Tuning a nanobody against a putative bacterial DNA-binding protein

The starting design was a 114-residue nanobody, modelled against a largely helical surface of a putative DNA-binding protein from bacteria. All structures and binding changes described here were computed, and none was measured experimentally.

The target, possibly one domain of the protein: MMGKRILEDHDAWMRDDMQYREAYEALEPEFAVAEALVKARSEAGMTQADVAALLGVKQPAVARIEAGKNVSLKTLEKYAKALGRRIKIDLVHI

The starting nanobody: QVQLVESGGGLVQVGGSLRLSCVVSGSSFDDSLVGWYRQAPGKRREMVADILSEDGTLYAGSVKGRFTISRDNAKKTSYLQMNNVKPEDTGVYYCRLVSDYIYWGQGTQVTVSS

The two are predicted to dock like this:
């Protein structure tokens, strides 16, 4: 029942707490992708130019990928592999 | 320390014009992607436009032909020229920088009145 209780608390806060709801709804998959990519690069101590060299592209292309808009799974995989990472995707309850 | 400061927001009449500015400090600006996003009350923050270089611009369909994004690398500033504004353009406009990390400004309110 712990998983249900956690979901019930989230659902109640989405319903009853406007500040919580507004903060949660501001999260977009685009922003989540962008933050994950840039965080991984930052943790590796790499610049956008470093990643560009690994991917065989120019630095502006990396900046565009890291914006997170319309990034394909294929592109995400190439980016992750360049940093020695794997992609893990979870679909969580609303 | 990186800071993004938006300015130029305010009240504008339908059909009018407004220019927003985003001044960036503490980060490499020249190779960054600068974006403008907006958020109306109760809605998700949505992309309005972004720019890598003068040739590397993208626009949301709802603003194409009405808004123009530009940048001045010497001033580390991006501009959003808003023309022929509509009531649906009302919201808080945020500047976003994608460089060594992702940064957001605090936003500037734009209110389109009839």
């Amino acid at each position: 029942m712990m998983g249900k209780r956690i979901l019930e608390d989230h659902d109640a806060w989405m319903r009853d707490d406007m500040q919580y709801r507004e903060a949660y709804e501001a999260l977009e998959p685009e922003f989540a992708v962008a933050e994950a990519l840039v965080k991984a690069r930052s943790e590796a101590g790499m610049t956008q130019a470093d990643v560009a060299a690994l991917l065989g592209v120019k630095q502006p292309a990396v900046a565009r990928i890291e914006a997170g808009k319309n990034v394909s799974l294929k592109t995400l995989e190439k980016y992750a592999k360049a940093l020695g990472r794997r992609i893990k995707i979870d679909l969580v309850h609303i | 320390q990186v800071q993004l400061v938006e300015s130029g927001g305010g009240l504008v009449q339908v059909g009018g014009s407004l220019r927003l500015s985003c001044v960036v400090s503490g980060s490499s600006f020249d190779d960054s992607l600068v974006g403008w996003y907006r958020q109306a009350p109760g809605k998700r923050r949505e992309m309005v436009a972004d720019i890598l270089s003068e040739d590397g611009t993208l626009y949301a369909g709802s603003v194409k032909g009405r808004f123009t994004i530009s940048r001045d690398n010497a001033k580390k500033t991006s501009y959003l020229q808003m023309n022929n504004v509509k009531p649906e353009d009302t919201g808080v406009y945020y500047c976003r920088l994608v460089s060594d990390y992702i940064y957001w400004g605090q936003g500037t309110q734009v209110t389109v009145s009839s």

Residues are numbered sequentially along each chain, without an antibody numbering scheme. The nanobody's first binding loop, CDR1, lay against target Q59, A63, R64 and A67, while CDR2 gathered around target R64. CDR3 reached across a patch including target A34, V38, R41 and E66, and framework residues met target E28, E30, F31 and K69. Each new design was made from, and compared with, the best so far, called the parent.

D50E+S99H ranked lower than the starting design. In CDR2, E50 kept the salt bridge to target R64, while in CDR3, H99 kept a backbone hydrogen bond to target R41 but lost the one to Q48. Binder L58 also left target R64, and binder R96 lost its salt bridge to target E30. Either substitution could have been responsible.

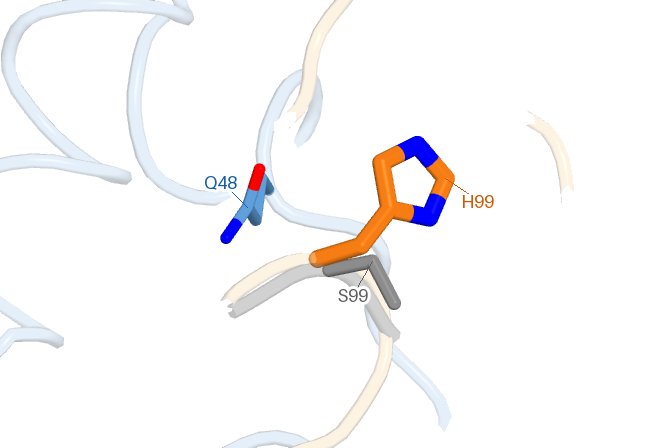
S99H near target Q48, with the old side chain in gray, the new one in orange and the target in blue. Here and below, any dashes link polar atoms that lie close in one sampled model; a bond that most other predictions lack is treated as absent in the text.

L58W made predicted binding much weaker. The CDR2 leucine had rested against target R64, and with tryptophan the nanobody could not be placed reliably. The larger ring system may not fit there.

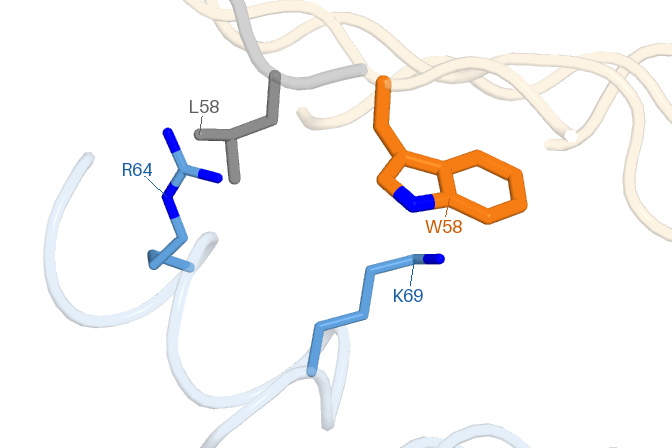
L58W with target R64 and K69.

With L52R, computed binding fell sharply. This CDR2 leucine had packed against target P60 and R64, and the variant had no dependable pose. Arginine probably suited the spot poorly, replacing a nonpolar contact with a positive charge beside another arginine.

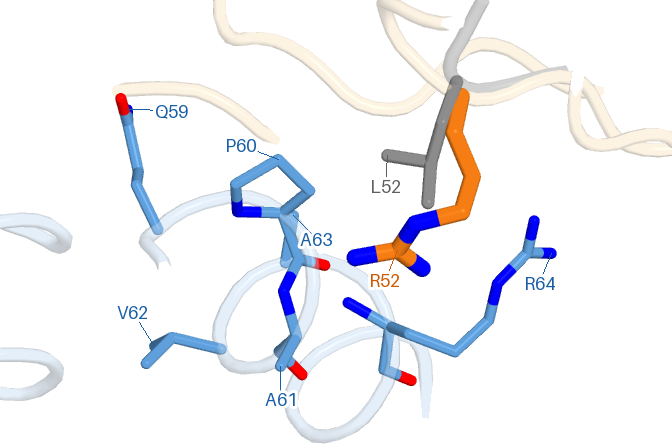
L52R laid onto the parent's pose, with target residues Q59 through R64.

G56D ranked higher and became the parent. This CDR2 glycine had offered target R64 only a backbone hydrogen bond; aspartate kept it and added a salt bridge, joining binder D50 around the same positive side chain. That pairing plausibly explains the gain. Elsewhere, binder L52 picked up target A63, while binder D31 and L33 stopped packing against target Q59 and R64, respectively, and binder R96 lost its salt bridge to target E30.

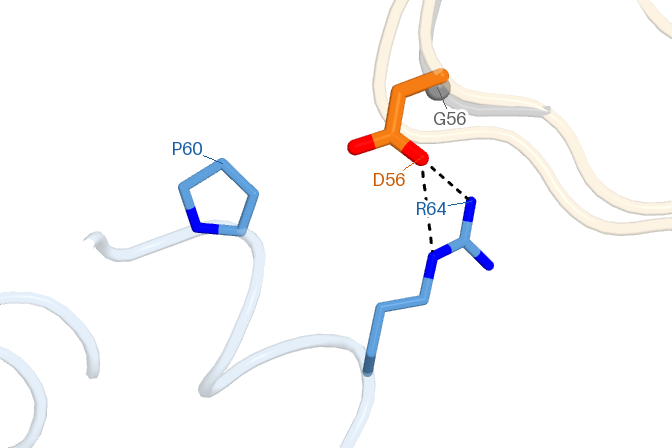
G56D with target P60 and R64, the old binder laid onto the new pose.

D50P+L52Y ranked far worse, leaving no trustworthy model of the complex. Proline removed an acid that paired with target R64, and tyrosine put a bulky ring where leucine had fitted against target P60, A63 and R64. Proline can also distort a backbone, so several causes were possible.

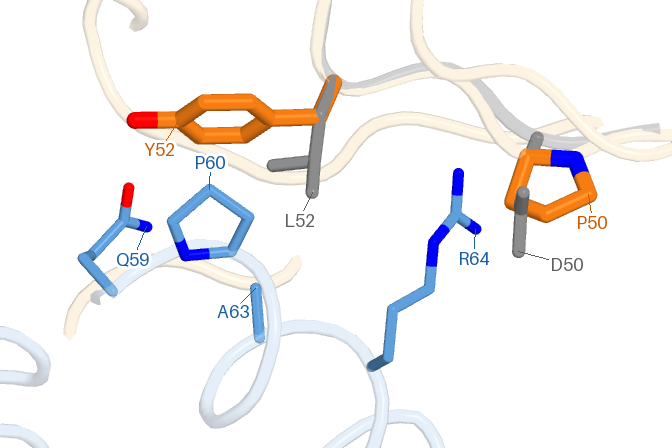
D50P+L52Y laid onto the parent's pose, with target Q59, P60, A63 and R64.

The modelled interaction for D56R+I102V was much weaker, and its geometry uncertain. Arginine reversed the charge facing target R64, while valine shortened a CDR3 side chain that had touched target A34, E35 and V38. Charge repulsion is a reasonable suspect, though D56R was not tested alone.

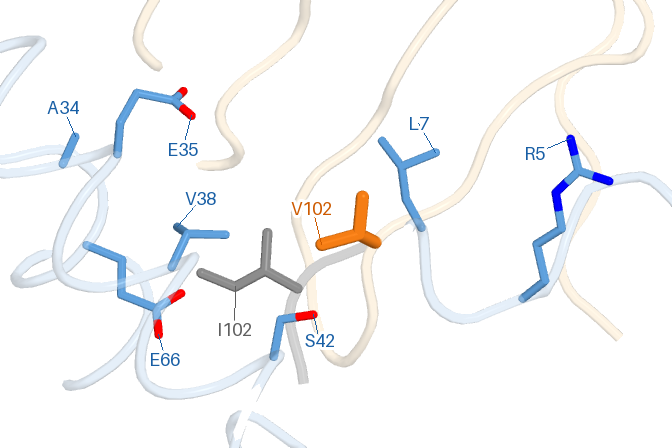
I102V with nearby target residues, including A34, E35 and V38.

D56Q sent computed binding far down. Glutamine retained the backbone hydrogen bond to target R64 and lay against target P60, but the salt bridge was gone. A longer, neutral side chain apparently could not replace the charge, even with new packing.

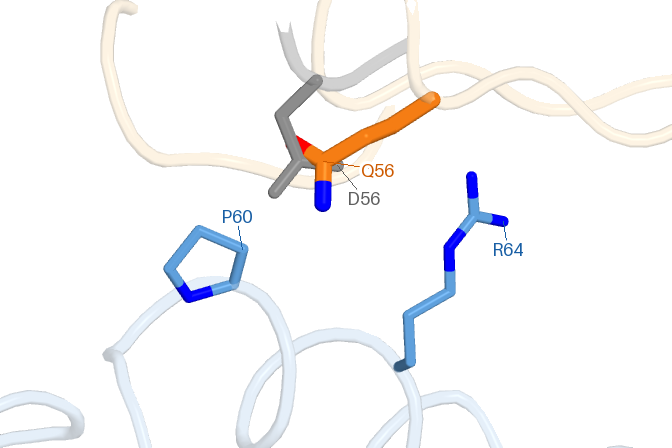
D56Q with target P60 and R64.

T57D+D100Y ranked much lower, with no reliable placement on the target. In the parent, T57 in CDR2 had only grazed target R64, and D100 in CDR3 had made glancing contact with target V38, R41 and S42. Such light contacts do not explain so large a drop.

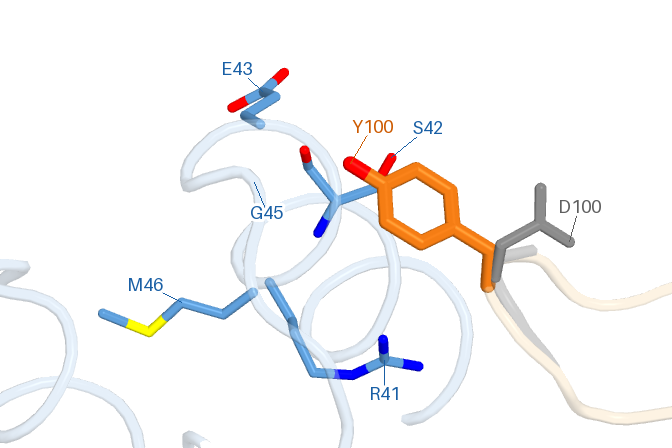
D100Y laid onto the parent's pose, near target R41, S42 and E43.

For L33S+R96N, predicted binding was far weaker. L33 in CDR1 and R96 in CDR3 had both pressed against target A67, and the arginine had hydrogen bonded to its backbone. The shorter polar replacements may have left that patch uncovered, but the pose was too uncertain to tell.

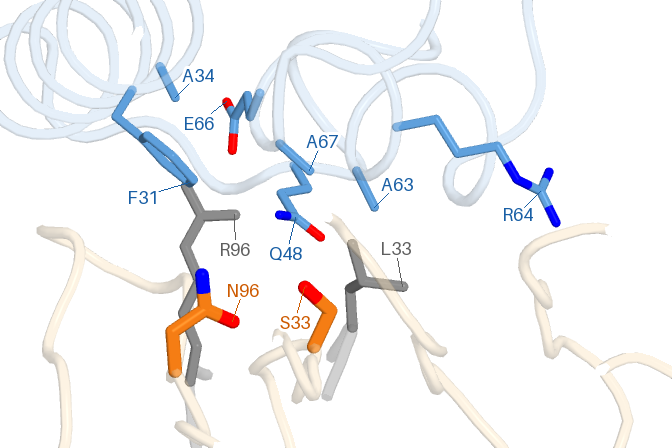
L33S+R96N with nearby target residues, including A63, E66 and A67.

R96I on its own ranked far lower and gave no convincing pose. Isoleucine offers a nonpolar surface, but its side chain cannot donate a hydrogen bond to the backbone of target A67. The result suggests that arginine's reach, charge or hydrogen bonding mattered here.

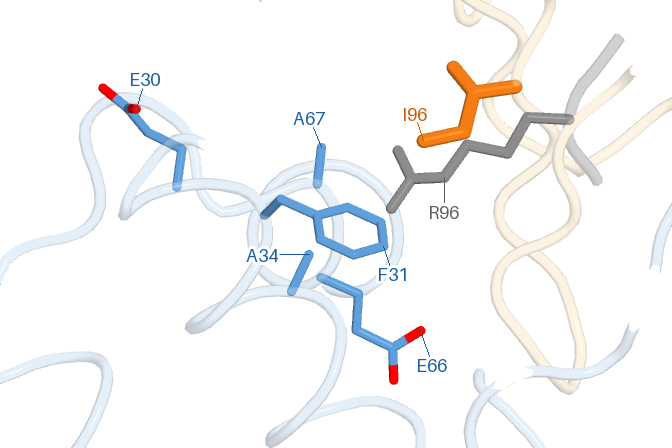
R96I with target E30, F31, A34, E66 and A67.

R96E greatly weakened the modelled interaction, and the nanobody's position was unresolved. Glutamate gave up arginine's hydrogen bond donors and put a negative charge in the neighbourhood of target E30 and E66. Since neutral isoleucine also fared badly, losing arginine is a simpler explanation than repulsion alone.

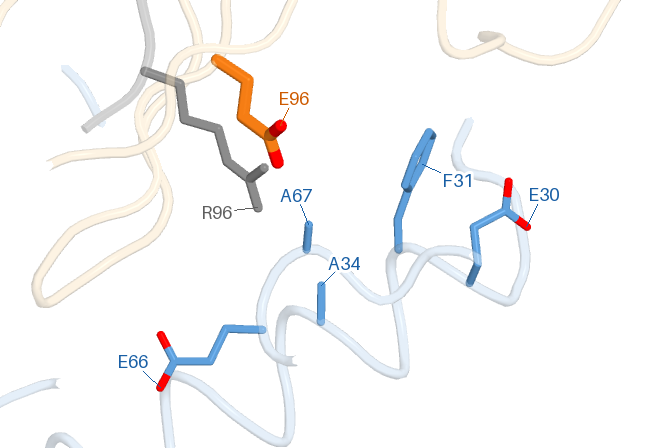
R96E with target E30, F31, A34, E66 and A67.

L33T+D56F ranked much worse, and its contacts could not be read with confidence. Threonine shortened the side chain that had met target A67, and phenylalanine removed a salt bridge to target R64. The drop was consistent with D56Q, although L33T may have contributed.

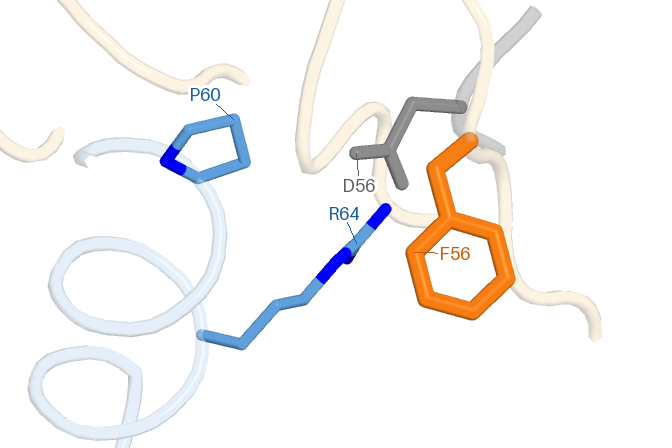
D56F laid onto the parent's pose, with target P60 and R64.

With D56S, computed binding went down. Serine kept the backbone hydrogen bond to target R64 and replaced the salt bridge with an ordinary hydrogen bond, while binder I102 lost touch with target E35. The penalty was milder than for glutamine, suggesting that a short polar side chain can partly stand in for aspartate.

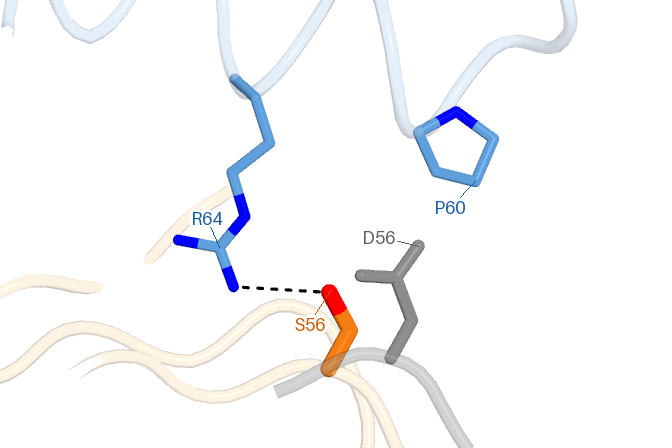
D56S with target P60 and R64.

S99D+Y101G gave weaker predicted binding. D99 preserved serine's backbone hydrogen bond to target R41. Tyrosine had only brushed target E35 and V38, and glycine still brushed V38. These small differences explain little, though glycine may have made CDR3 more flexible.

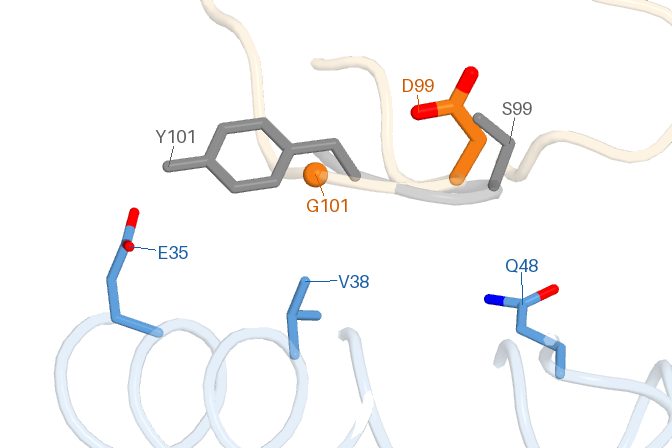
S99D+Y101G with target E35, V38 and Q48.

R96S+S99Y ranked far below the parent, without a dependable pose. Serine was probably too short to reach target A67 as arginine had, while tyrosine added bulk where the binder's backbone had bonded to target R41. The result matched the other losses of R96, although the tyrosine's share is unknown.

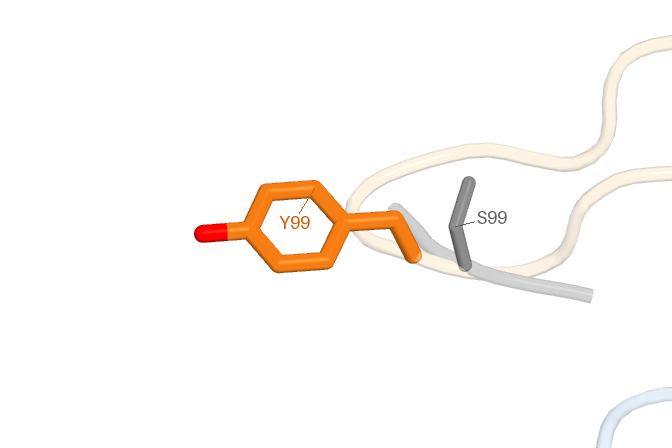
S99Y, with no target residue near enough to be drawn.

D31E+V98I strengthened the modelled interaction, and both substitutions joined G56D in the parent. E31 in CDR1 held the same backbone hydrogen bond to target Q59 as the aspartate had, and I98 in CDR3 lay against target E66 as valine had. Each side chain grew by one carbon, which might have improved the fit, but the unchanged contacts do not show which substitution helped.

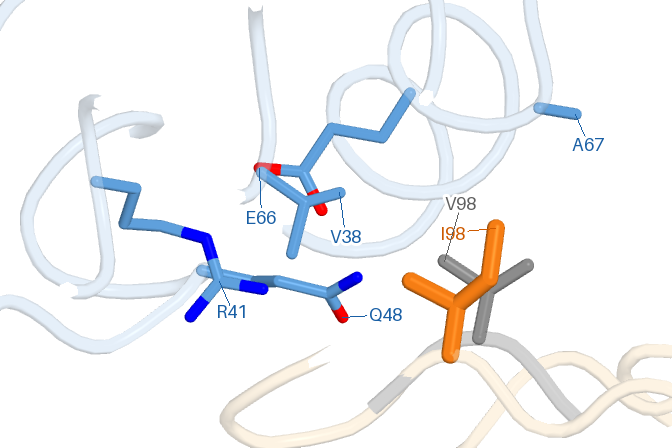
V98I with target V38, R41, Q48, E66 and A67.

With Y101N+I102S, computed binding went up, and this design became the parent. Tyrosine had rested against target S42; asparagine kept that contact and added a hydrogen bond to it. Serine gave up isoleucine's contact with target A34 but stayed against V38 and hydrogen bonded to E35. Small polar groups may suit this partly polar helix face, though neither substitution was tried alone. In the framework, Y37 and R44 gained contact with target L27, and R45 left target F31 and formed a backbone hydrogen bond with target A26. Binder E31 lost its bond to target Q59, and binder L58 stopped packing against target R64.

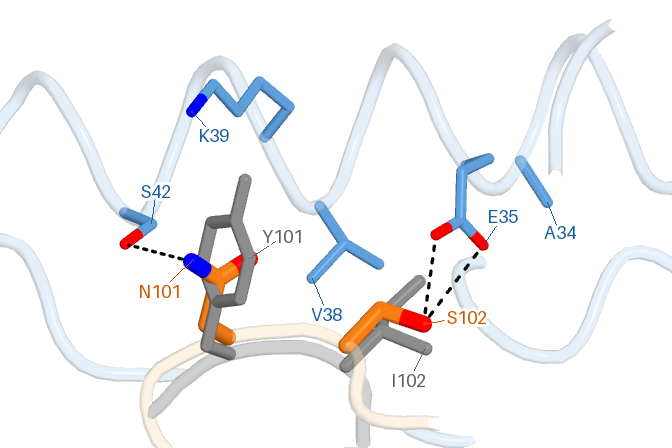
Y101N+I102S with target A34, E35, V38, K39 and S42.

T57W+I98Q made predicted binding much weaker and the pose unreliable. Tryptophan added a large ring where threonine had only skimmed target R64, and glutamine put a polar group where isoleucine had fitted against target V38 and E66. Crowding, lost nonpolar contact or both could account for it.

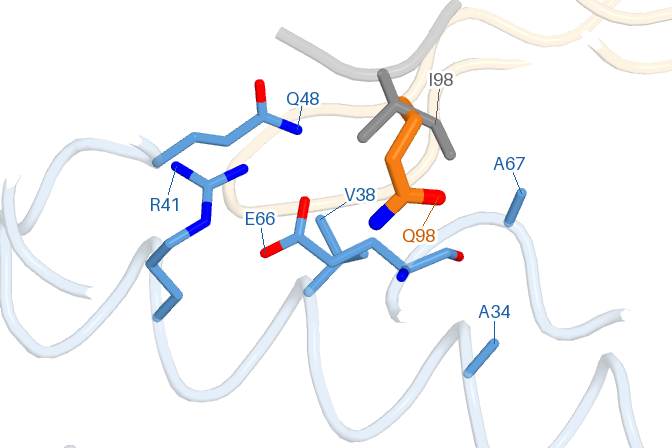
I98Q laid onto the parent's pose, with target A34, V38, R41, Q48, E66 and A67.

L52V+I98S ranked far worse, with no clear placement. Valine shortened the side chain that had covered target P60 and A63, while serine removed most of the surface that had met target V38 and E66. Both probably loosened the packing, but their effects could not be separated.

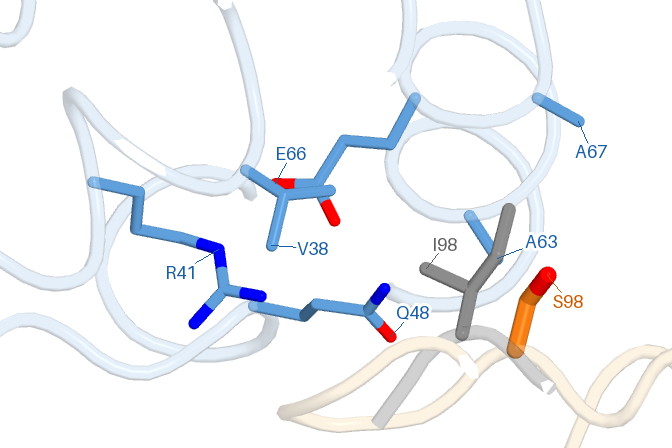
I98S with target V38, R41, Q48, A63, E66 and A67.

The best design overall carried D31E+G56D+V98I+Y101N+I102S. It ranked far higher than the starting nanobody, and its interface was predicted with confidence.

Its sequence: QVQLVESGGGLVQVGGSLRLSCVVSGSSFDESLVGWYRQAPGKRREMVADILSEDDTLYAGSVKGRFTISRDNAKKTSYLQMNNVKPEDTGVYYCRLISDNSYWGQGTQVTVSS

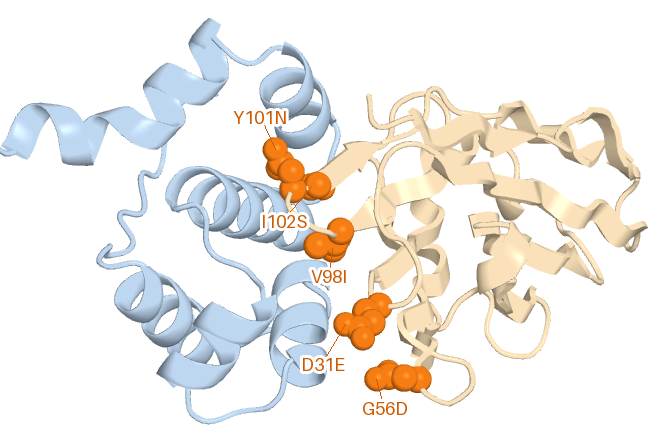
The final complex, with the target in pale blue, the binder in pale orange and the side chains that differ from the start as orange spheres.

Against this target, the predictions favor short acids at binder positions 50 and 56, both paired with target R64. The evidence is clearest at 56, where aspartate outranked glycine, serine and glutamine. They also favor arginine at binder position 96, which ended in a salt bridge with target E35; every design that replaced it ranked far lower.

Around those charges, the models favor medium-sized nonpolar side chains: binder L33 against target A63 and A67, L52 against target P60 and A63, L58 against target K69, and I98 against target V38 and E66. Further along CDR3, they favor the small polar pair N101 and S102, bonding to target S42 and E35, with the backbone of binder S99 and D100 holding target R41 and S42. Framework Y37, R44, R45, M47 and W104 completed the interface but were never varied. The predictions argue against removing binder D56 or R96, putting arginine at 52 or placing tryptophan at 58. Less directly, since those substitutions came in pairs, they also discourage polar residues at binder positions 33 and 98.